The starting design was a 65-residue minibinder with four strands and a long tail, modelled against the putative papain-like cysteine peptidase DUF1796 from Akkermansia.

Target sequence: MFRYDLSLYSDLLHKREFDLFREYEENEESPSEHRNVRDLRTGMISLHHFTKNQSIQEQLPDFHATMNKRLQRLISEIQQSKDVGIVMNRDIPAEEIKEFIDSLSRLSPSCAFHVLNVRHSETQSRVTWKKVSGTGRHSIREVWFNDTHPAGNMEDGNAEWWLGNYRIWKKMLIRAFVLRKKKQKEDKV

Starting binder: MIESRRIKLTTKDGNVLYFEITREDDERRYSLISEDGKPPSYSSDPDNPIFIFNKKGKVFSLFDD

Folding the sequences together gives this model.
Amino acid sequence: MFRYDLSLYSDLLHKREFDLFREYEENEESPSEHRNVRDLRTGMISLHHFTKNQSIQEQLPDFHATMNKRLQRLISEIQQSKDVGIVMNRDIPAEEIKEFIDSLSRLSPSCAFHVLNVRHSETQSRVTWKKVSGTGRHSIREVWFNDTHPAGNMEDGNAEWWLGNYRIWKKMLIRAFVLRKKKQKEDKV
Amino acid sequence: MIESRRIKLTTKDGNVLYFEITREDDERRYSLISEDGKPPSYSSDPDNPIFIFNKKGKVFSLFDD
């Protein structure tokens, strides 16, 4: 399993140390060039970090160095930012998202976090938005939409099926984070 | 067969992010990429990514960068 809970993310940020894969097991042999490795403490699975041409133990120092570098970058960027966007695609209660944001805001009390949790609905013809209340300076929005391409699936003969409903993806990302460029207001004479 | 499409997103201050949709055979995935960033070199869970970015268009996720 490739999944991790939001609480694991929060825990690593507050420890300021990437401490996964200290106790691990290798799952059944993958046909790829990479090993399948499970962290015994959390159950997190790595599919692409450990090559078969070296032991896991030989690769761990470089792996930990890389992940600790990413962790420090993440912490530093949060502490240097006034606004941080977060996009997730998770079937979890909004309360878990609030807890995650509360955890992140302890790293930077002045930072505002803006979450978009993308949800899908195969039966829904309209895009539905829900704004979670009680978030103070932060914002949490959830969006439900049918991600099927308007011309149909692969079985319908649509060569572009894999794009999904990418125009809705663009619209919602722009709306949730105010990402669009305002037309040349900075170019005023 | 691998195909991709990038959708340009521009922040309020004129900085750029890309939303990328990738097809690999019968599978698809999404990525959020900095303007000068590279596509992820490893697979994350395509159903449960977490992307973290700032208004300067920098992506700094821990697992899904």
């Amino acid at each position: 399993m490739f999944r991790y809970d939001l609480s694991l993310y929060s825990d690593l940020l507050h420890k300021r140390e990437f401490d996964l894969f200290r106790e691990y097991e290798e799952n059944e042999e993958s046909p790829s060039e990479h090993r399948n490795v499970r962290d015994l403490r959390t159950g997190m699975i790595s599919l692409h970090h450990f090559t078969k041409n070296q032991s896991i133990q030989e690769q761990l120092p470089d792996f930990h160095a890389t992940m600790n570098k990413r962790l420090q970058r993440l912490i530093s960027e949060i502490q240097q930012s006034k606004d941080v966007g977060i996009v997730m695609n998770r079937d979890i209660p909004a309360e878990e998202i609030k807890e995650f944001i509360d955890s992140l805001s302890r790293l930077s009390p002045s930072c505002a976090f803006h979450v978009l949790n993308v949800r899908h609905s195969e039966t829904q013809s309209r895009v539905t938005w829900k704004k979670v209340s009680g978030t103070g300076r932060h914002s949490i929005r959830e969006v439900w939409f049918n991600d099927t391409h308007p011309a149909g699936n692969m079985e319908d003969g649509n060569a572009e099926w894999w794009l999904g409903n990418y125009r809705i993806w663009k619209k919602m990302l722009i709306r949730a984070f105010v990402l669009r460029k305002k037309k040349q207001k900075e170019d005023k004479v | 067969m691998i195909e991709s499409r990038r959708i340009k997103l521009t922040t309020k201050d004129g900085n750029v992010l890309y939303f990328e949709i990738t097809r690999e055979d019968d599978e698809r995935r999404y990525s959020l990429i900095s303007e000068d960033g590279k596509p992820p070199s490893y697979s994350s869970d395509p159903d449960n990514p977490i992307f973290i970015f700032n208004k300067k268009g920098k992506v700094f996720s821990l697992f899904d960068d």

The binder's first three strands covered the target surface around W162, Y166, W169 and L173. Its fourth strand, I50 to F53, paired with the target's backbone at G85 and V87. Its tail laid F60, L62 and F63 against the target helices bearing Y9, M67 and L74.

All structures, and all verdicts on whether a replacement helped or hurt binding, were computed rather than measured. Below, residues belong to the binder unless assigned to the target, and the baseline is the best design so far.

## Round 1

In K8→R + F19→W + F63→L, the lysine had grazed target K170, F19 had rested on target W169 and L173, and F63 among target Y4, Y9, F18, M44 and M67. The predicted effect was negative. W19 added target V87, while L63 reached target F2 and L12 but lost M67. Leucine may have filled that pocket less well, although no replacement was isolated.

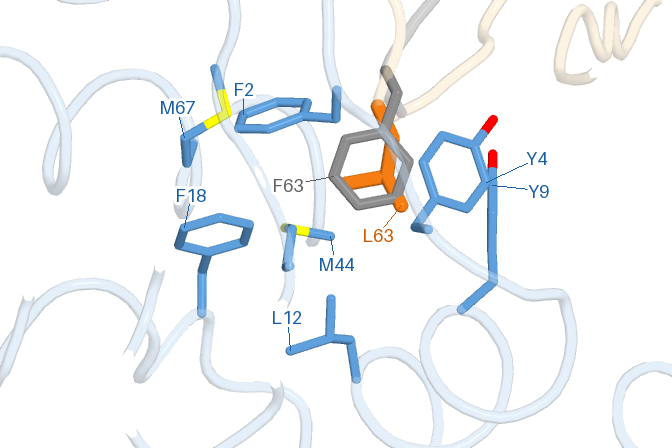
F63→L, with the old side chain gray, the new one orange, and target residues including Y4, Y9 and M67 blue. Each close-up shows one of several predicted models, with close polar atoms joined by dashes; the discussion ignores those that don't recur across predictions.

## Round 2

T10→I + G14→D + S43→K altered two strand positions without steady target contacts and a loop serine that brushed target F2 and H48. The variant outperformed the start in silico and became the baseline. I10 and K43 made backbone hydrogen bonds to target R180 and M1, respectively, and D14 formed a salt bridge with that arginine. These extra attachments plausibly shared the credit.

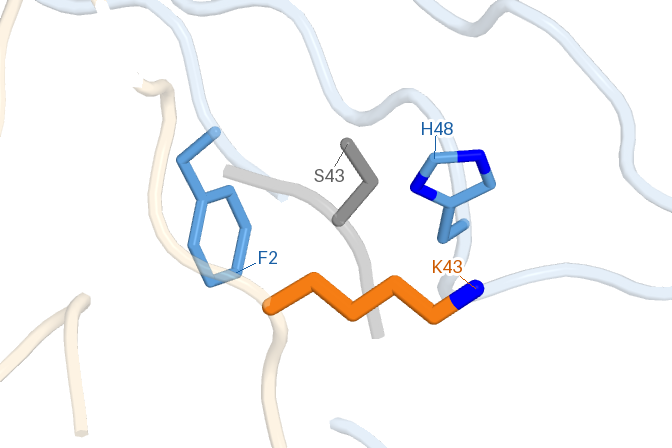
S43→K beside target F2 and H48.

## Round 3

Before S44→K + D47→L + F60→D, S44 had skimmed target M1, the D47 backbone had bonded to target N89, and F60 had covered target R73, L74, E77 and V84. The set was predicted to be severely damaging. D60 paired with target R73 but retained packing only on L74, and L47 lost the backbone bond. A salt bridge was probably poor compensation for the ring's broad contact.

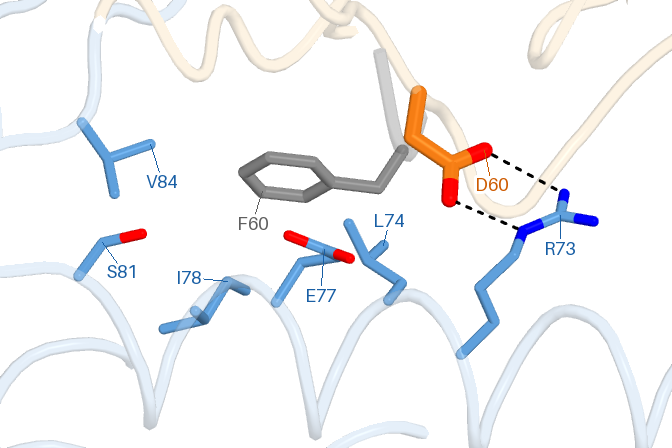
F60→D among target R73, L74, E77 and V84.

## Round 4

Y30→H replaced a third-strand tyrosine that hydrogen-bonded to target D147 and leaned on target W169. It was computed to be favorable and joined the baseline. H30 stayed against the tryptophan but gave up the hydrogen bond, so the contacts did not explain the gain.

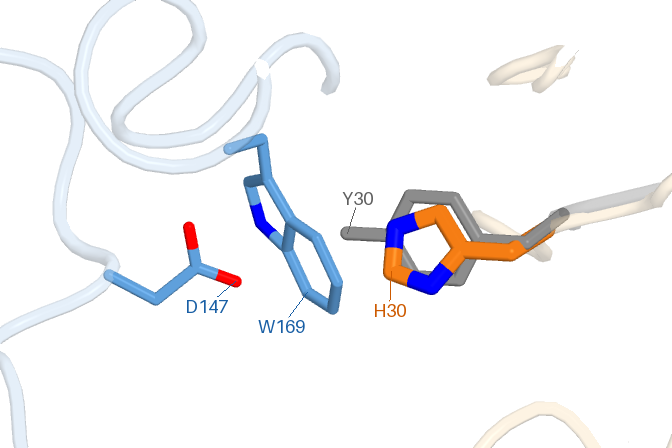
Y30→H near target D147 and W169.

## Round 5

K43→S + P46→D + I50→L involved a lysine now only brushing the target, a loop proline against target M1, and an isoleucine against target Y4, M88 and R90. The predicted effect was strongly negative. Neither S43 nor D46 held a steady contact, and L50 traded target Y4 and R90 for L6 and Y9. A loosened loop or the altered strand packing could have been responsible.

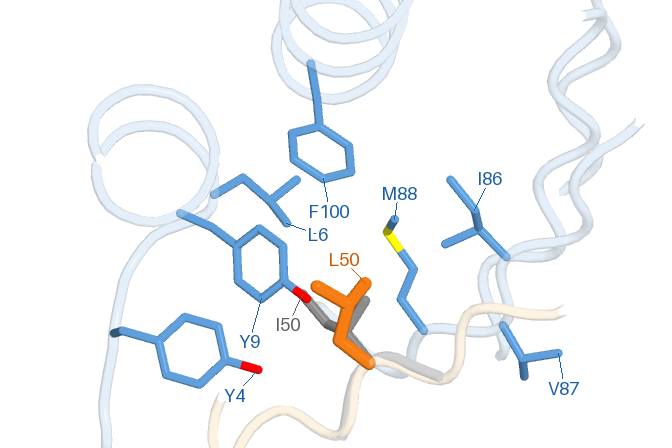
I50→L with target Y4, L6, Y9 and M88.

## Round 6

L32→F + P46→D + I50→E changed the same proline and isoleucine, plus a third-strand leucine without a steady target partner. The variant underperformed badly in silico. F32 reached target V87 and L173, and E50 bonded to target Y4 and R90, but D46 lost target M1. Placing a charge among largely nonpolar neighbors may have offset the new bonds.

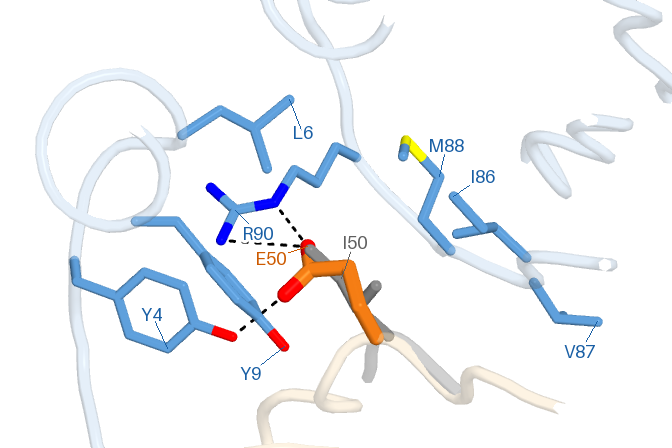
I50→E amid target Y4, L6, M88 and R90.

## Round 7

I50→E alone removed the isoleucine that lay against target Y4, M88 and R90. It was computed to be unfavorable. Here the glutamate merely grazed target V87 and M88, suggesting that nonpolar packing mattered. The steeper drop in round 6 implied an added cost from L32→F, P46→D or both.

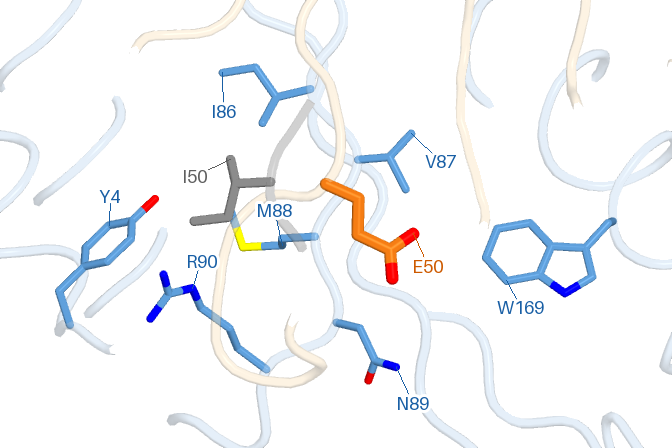
I50→E near target V87, M88 and R90.

## Round 8

R5→L + K55→S + D65→E replaced residues that formed salt bridges with target E160, D83 and R70, respectively. The combination was predicted to be damaging. L5 kept the arginine's packing on target W162 and L163 and added Y166, but those bridges disappeared. Lost charge pairing was the likely cost, even though K12 picked up target D83.

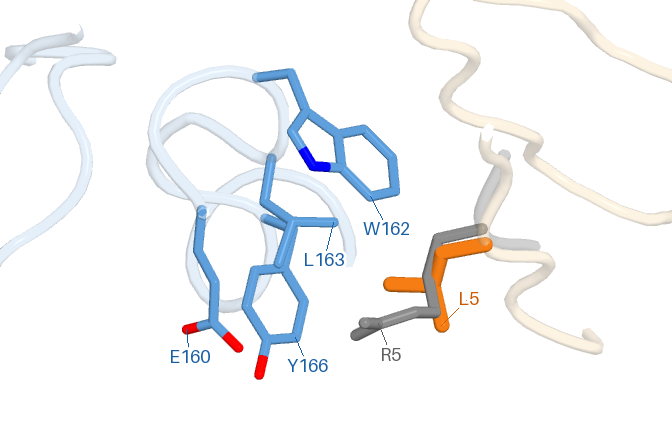
R5→L with target E160, W162, L163 and Y166.

## Round 9

F60→Q exchanged the tail ring lying across target R73, L74, E77 and V84 for an amide. The computed result was highly unfavorable. Q60 hydrogen-bonded to target R73 but no longer reached V84. As with aspartate, a polar bond apparently could not substitute for a large hydrophobic surface.

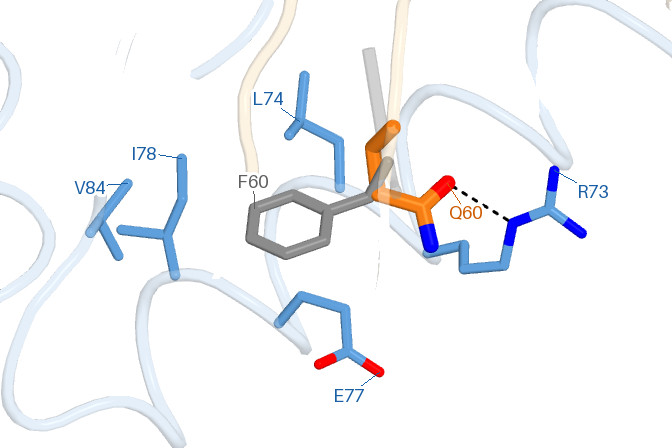
F60→Q beside target R73, L74, E77 and V84.

## Round 10

K58→Y replaced a loop lysine paired with target E77. Its predicted effect was sharply negative. The tyrosine hardly met the glutamate, and N54 switched its hydrogen bond from target S81 to E77. A positive charge probably helped to position this loop.

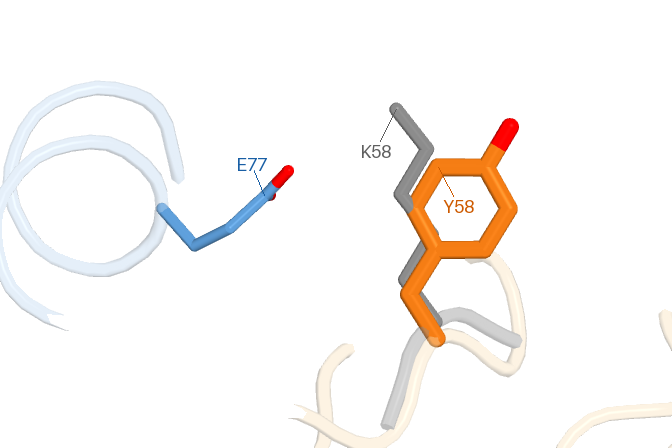
K58→Y next to target E77.

## Round 11

In S4→T + Y42→F + D65→E, S4 had skimmed target W162, Y42 had nestled against target F2, H49, M67 and R70, and D65 had paired with that arginine. The variant underperformed by a wide margin in silico. T4 changed little, but F42 had no steady contact and E65 lost the bridge. The tyrosine hydroxyl, the shorter aspartate or both may have mattered.

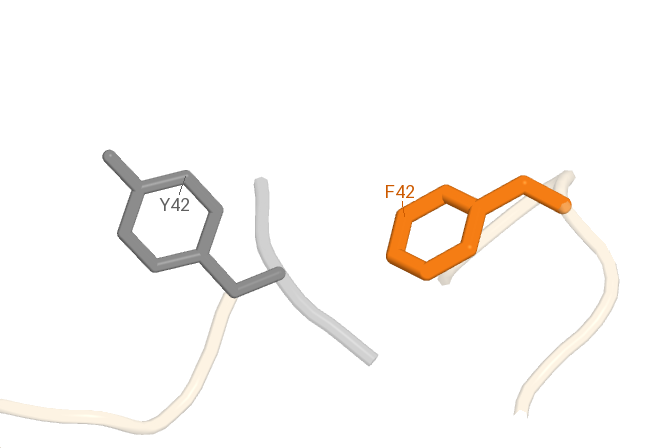
Y42→F, with the old binder laid onto the new pose and no target residue near enough to draw.

## Round 12

I7→W + S44→W + F53→Q altered an isoleucine on target Y166 and K170, a serine grazing target M1, and a ring on target G85 and F177. This was predicted to be very damaging. The pose shifted, although W7 kept the same partners; W44 found none. Q53 preserved the strand pairing but packed less extensively. Added bulk or the missing ring may have unseated the binder.

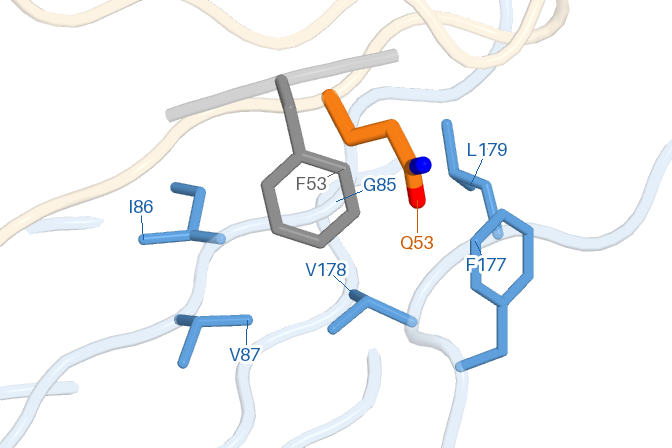
F53→Q with target G85, V87 and F177.

## Round 13

L62→Q replaced the tail leucine tucked among target Y9, M67, R70, L71 and L74. It was computed to be strongly unfavorable. Q62 hydrogen-bonded to target Y9 but left M67 and R70, suggesting that this pocket preferred a nonpolar occupant.

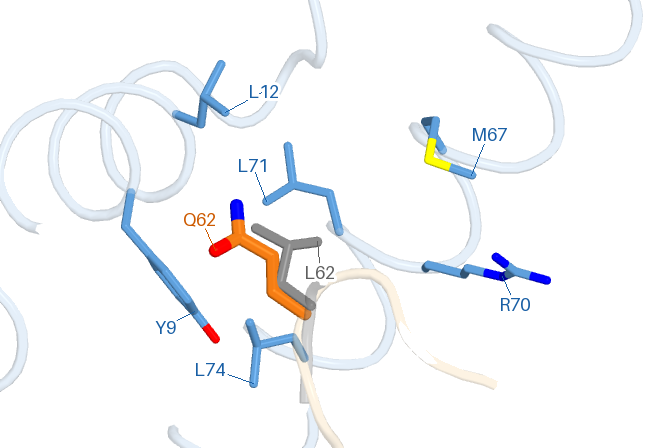
L62→Q among target Y9, M67, R70, L71 and L74.

## Round 14

R28→I + K58→L + L62→Y removed that leucine, the lysine paired with target E77, and a third-strand arginine bonded to target D147 and the W162 backbone. The predicted effect was large and negative. I28 lay on target W161 and W162 without those bonds, L58 lost its bridge, and Y62 moved to target M1 and Y4. Tyrosine may have been too bulky for the pocket, though each replacement could have contributed.

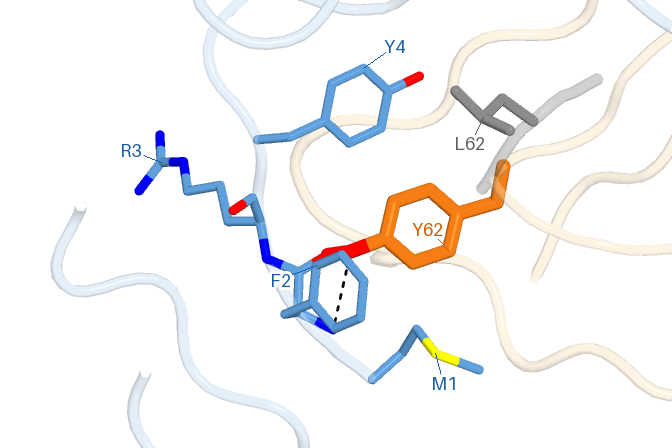
L62→Y near target M1 and Y4, with the old binder laid onto the new pose.

## Round 15

R28→L changed only the arginine bonded to target D147 and W162. The variant underperformed the baseline in silico. Like isoleucine, leucine rested on target W161 and W162, and that packing apparently did not repay the lost salt bridge and hydrogen bond.

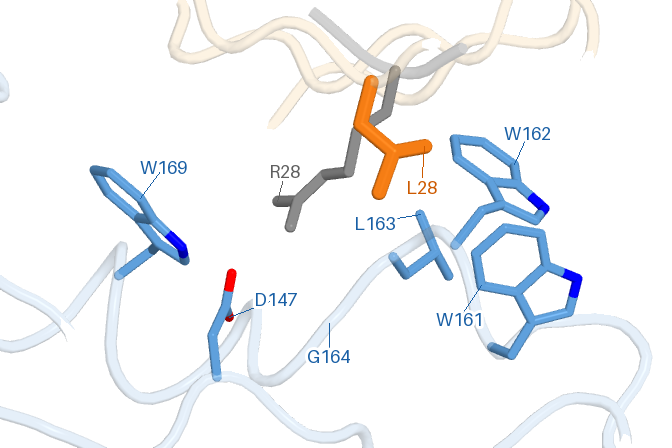
R28→L beside target D147, W161 and W162.

## Round 16

L62→R put a charge in place of the leucine enclosed by target Y9, M67, R70, L71 and L74. It was predicted to be highly damaging. R62 retained only a glancing contact with target R70, probably because a long cation suited neither the hydrophobic pocket nor the neighboring arginine.

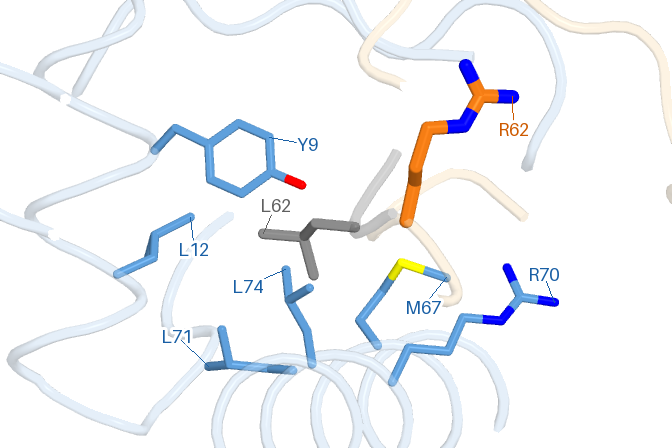
L62→R with target Y9, M67, R70 and L74.

## The resulting design

The best design was the baseline from round 4, carrying T10→I + G14→D + Y30→H + S43→K. It far outperformed the start in silico, and its interface was predicted with confidence.

Final binder: MIESRRIKLITKDDNVLYFEITREDDERRHSLISEDGKPPSYKSDPDNPIFIFNKKGKVFSLFDD

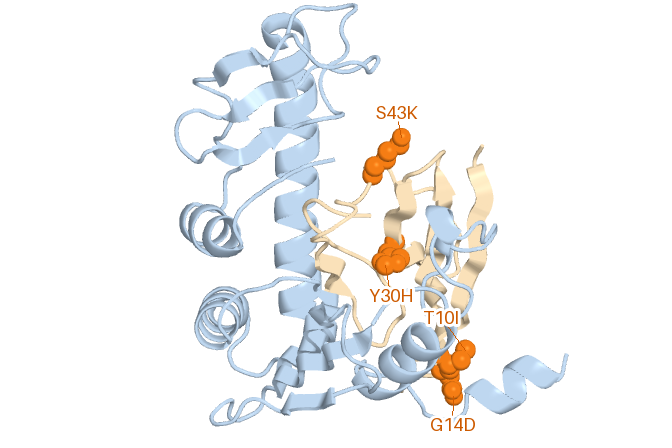
The final complex, with the target pale blue, the binder pale orange, and side chains that differ from the start as orange spheres.

Against this target, the predictions favored a hydrophobic tail, most clearly an aromatic ring at binder position 60 and leucine at 62. They also favored isoleucine at 50 on the paired strand, and positive charges at 28 and 58, facing target D147 and E77. Histidine was preferred to tyrosine at 30, for unclear reasons.

Combined replacements gave less certain support to I10 and D14 beside target R180, to Y42, K43, P46, F53 and F63, and to the salt bridges of R5, K55 and D65. The predictions argued against polar or charged side chains at the hydrophobic anchors, even when these made new bonds, and against trading established charge pairs for nonpolar contact.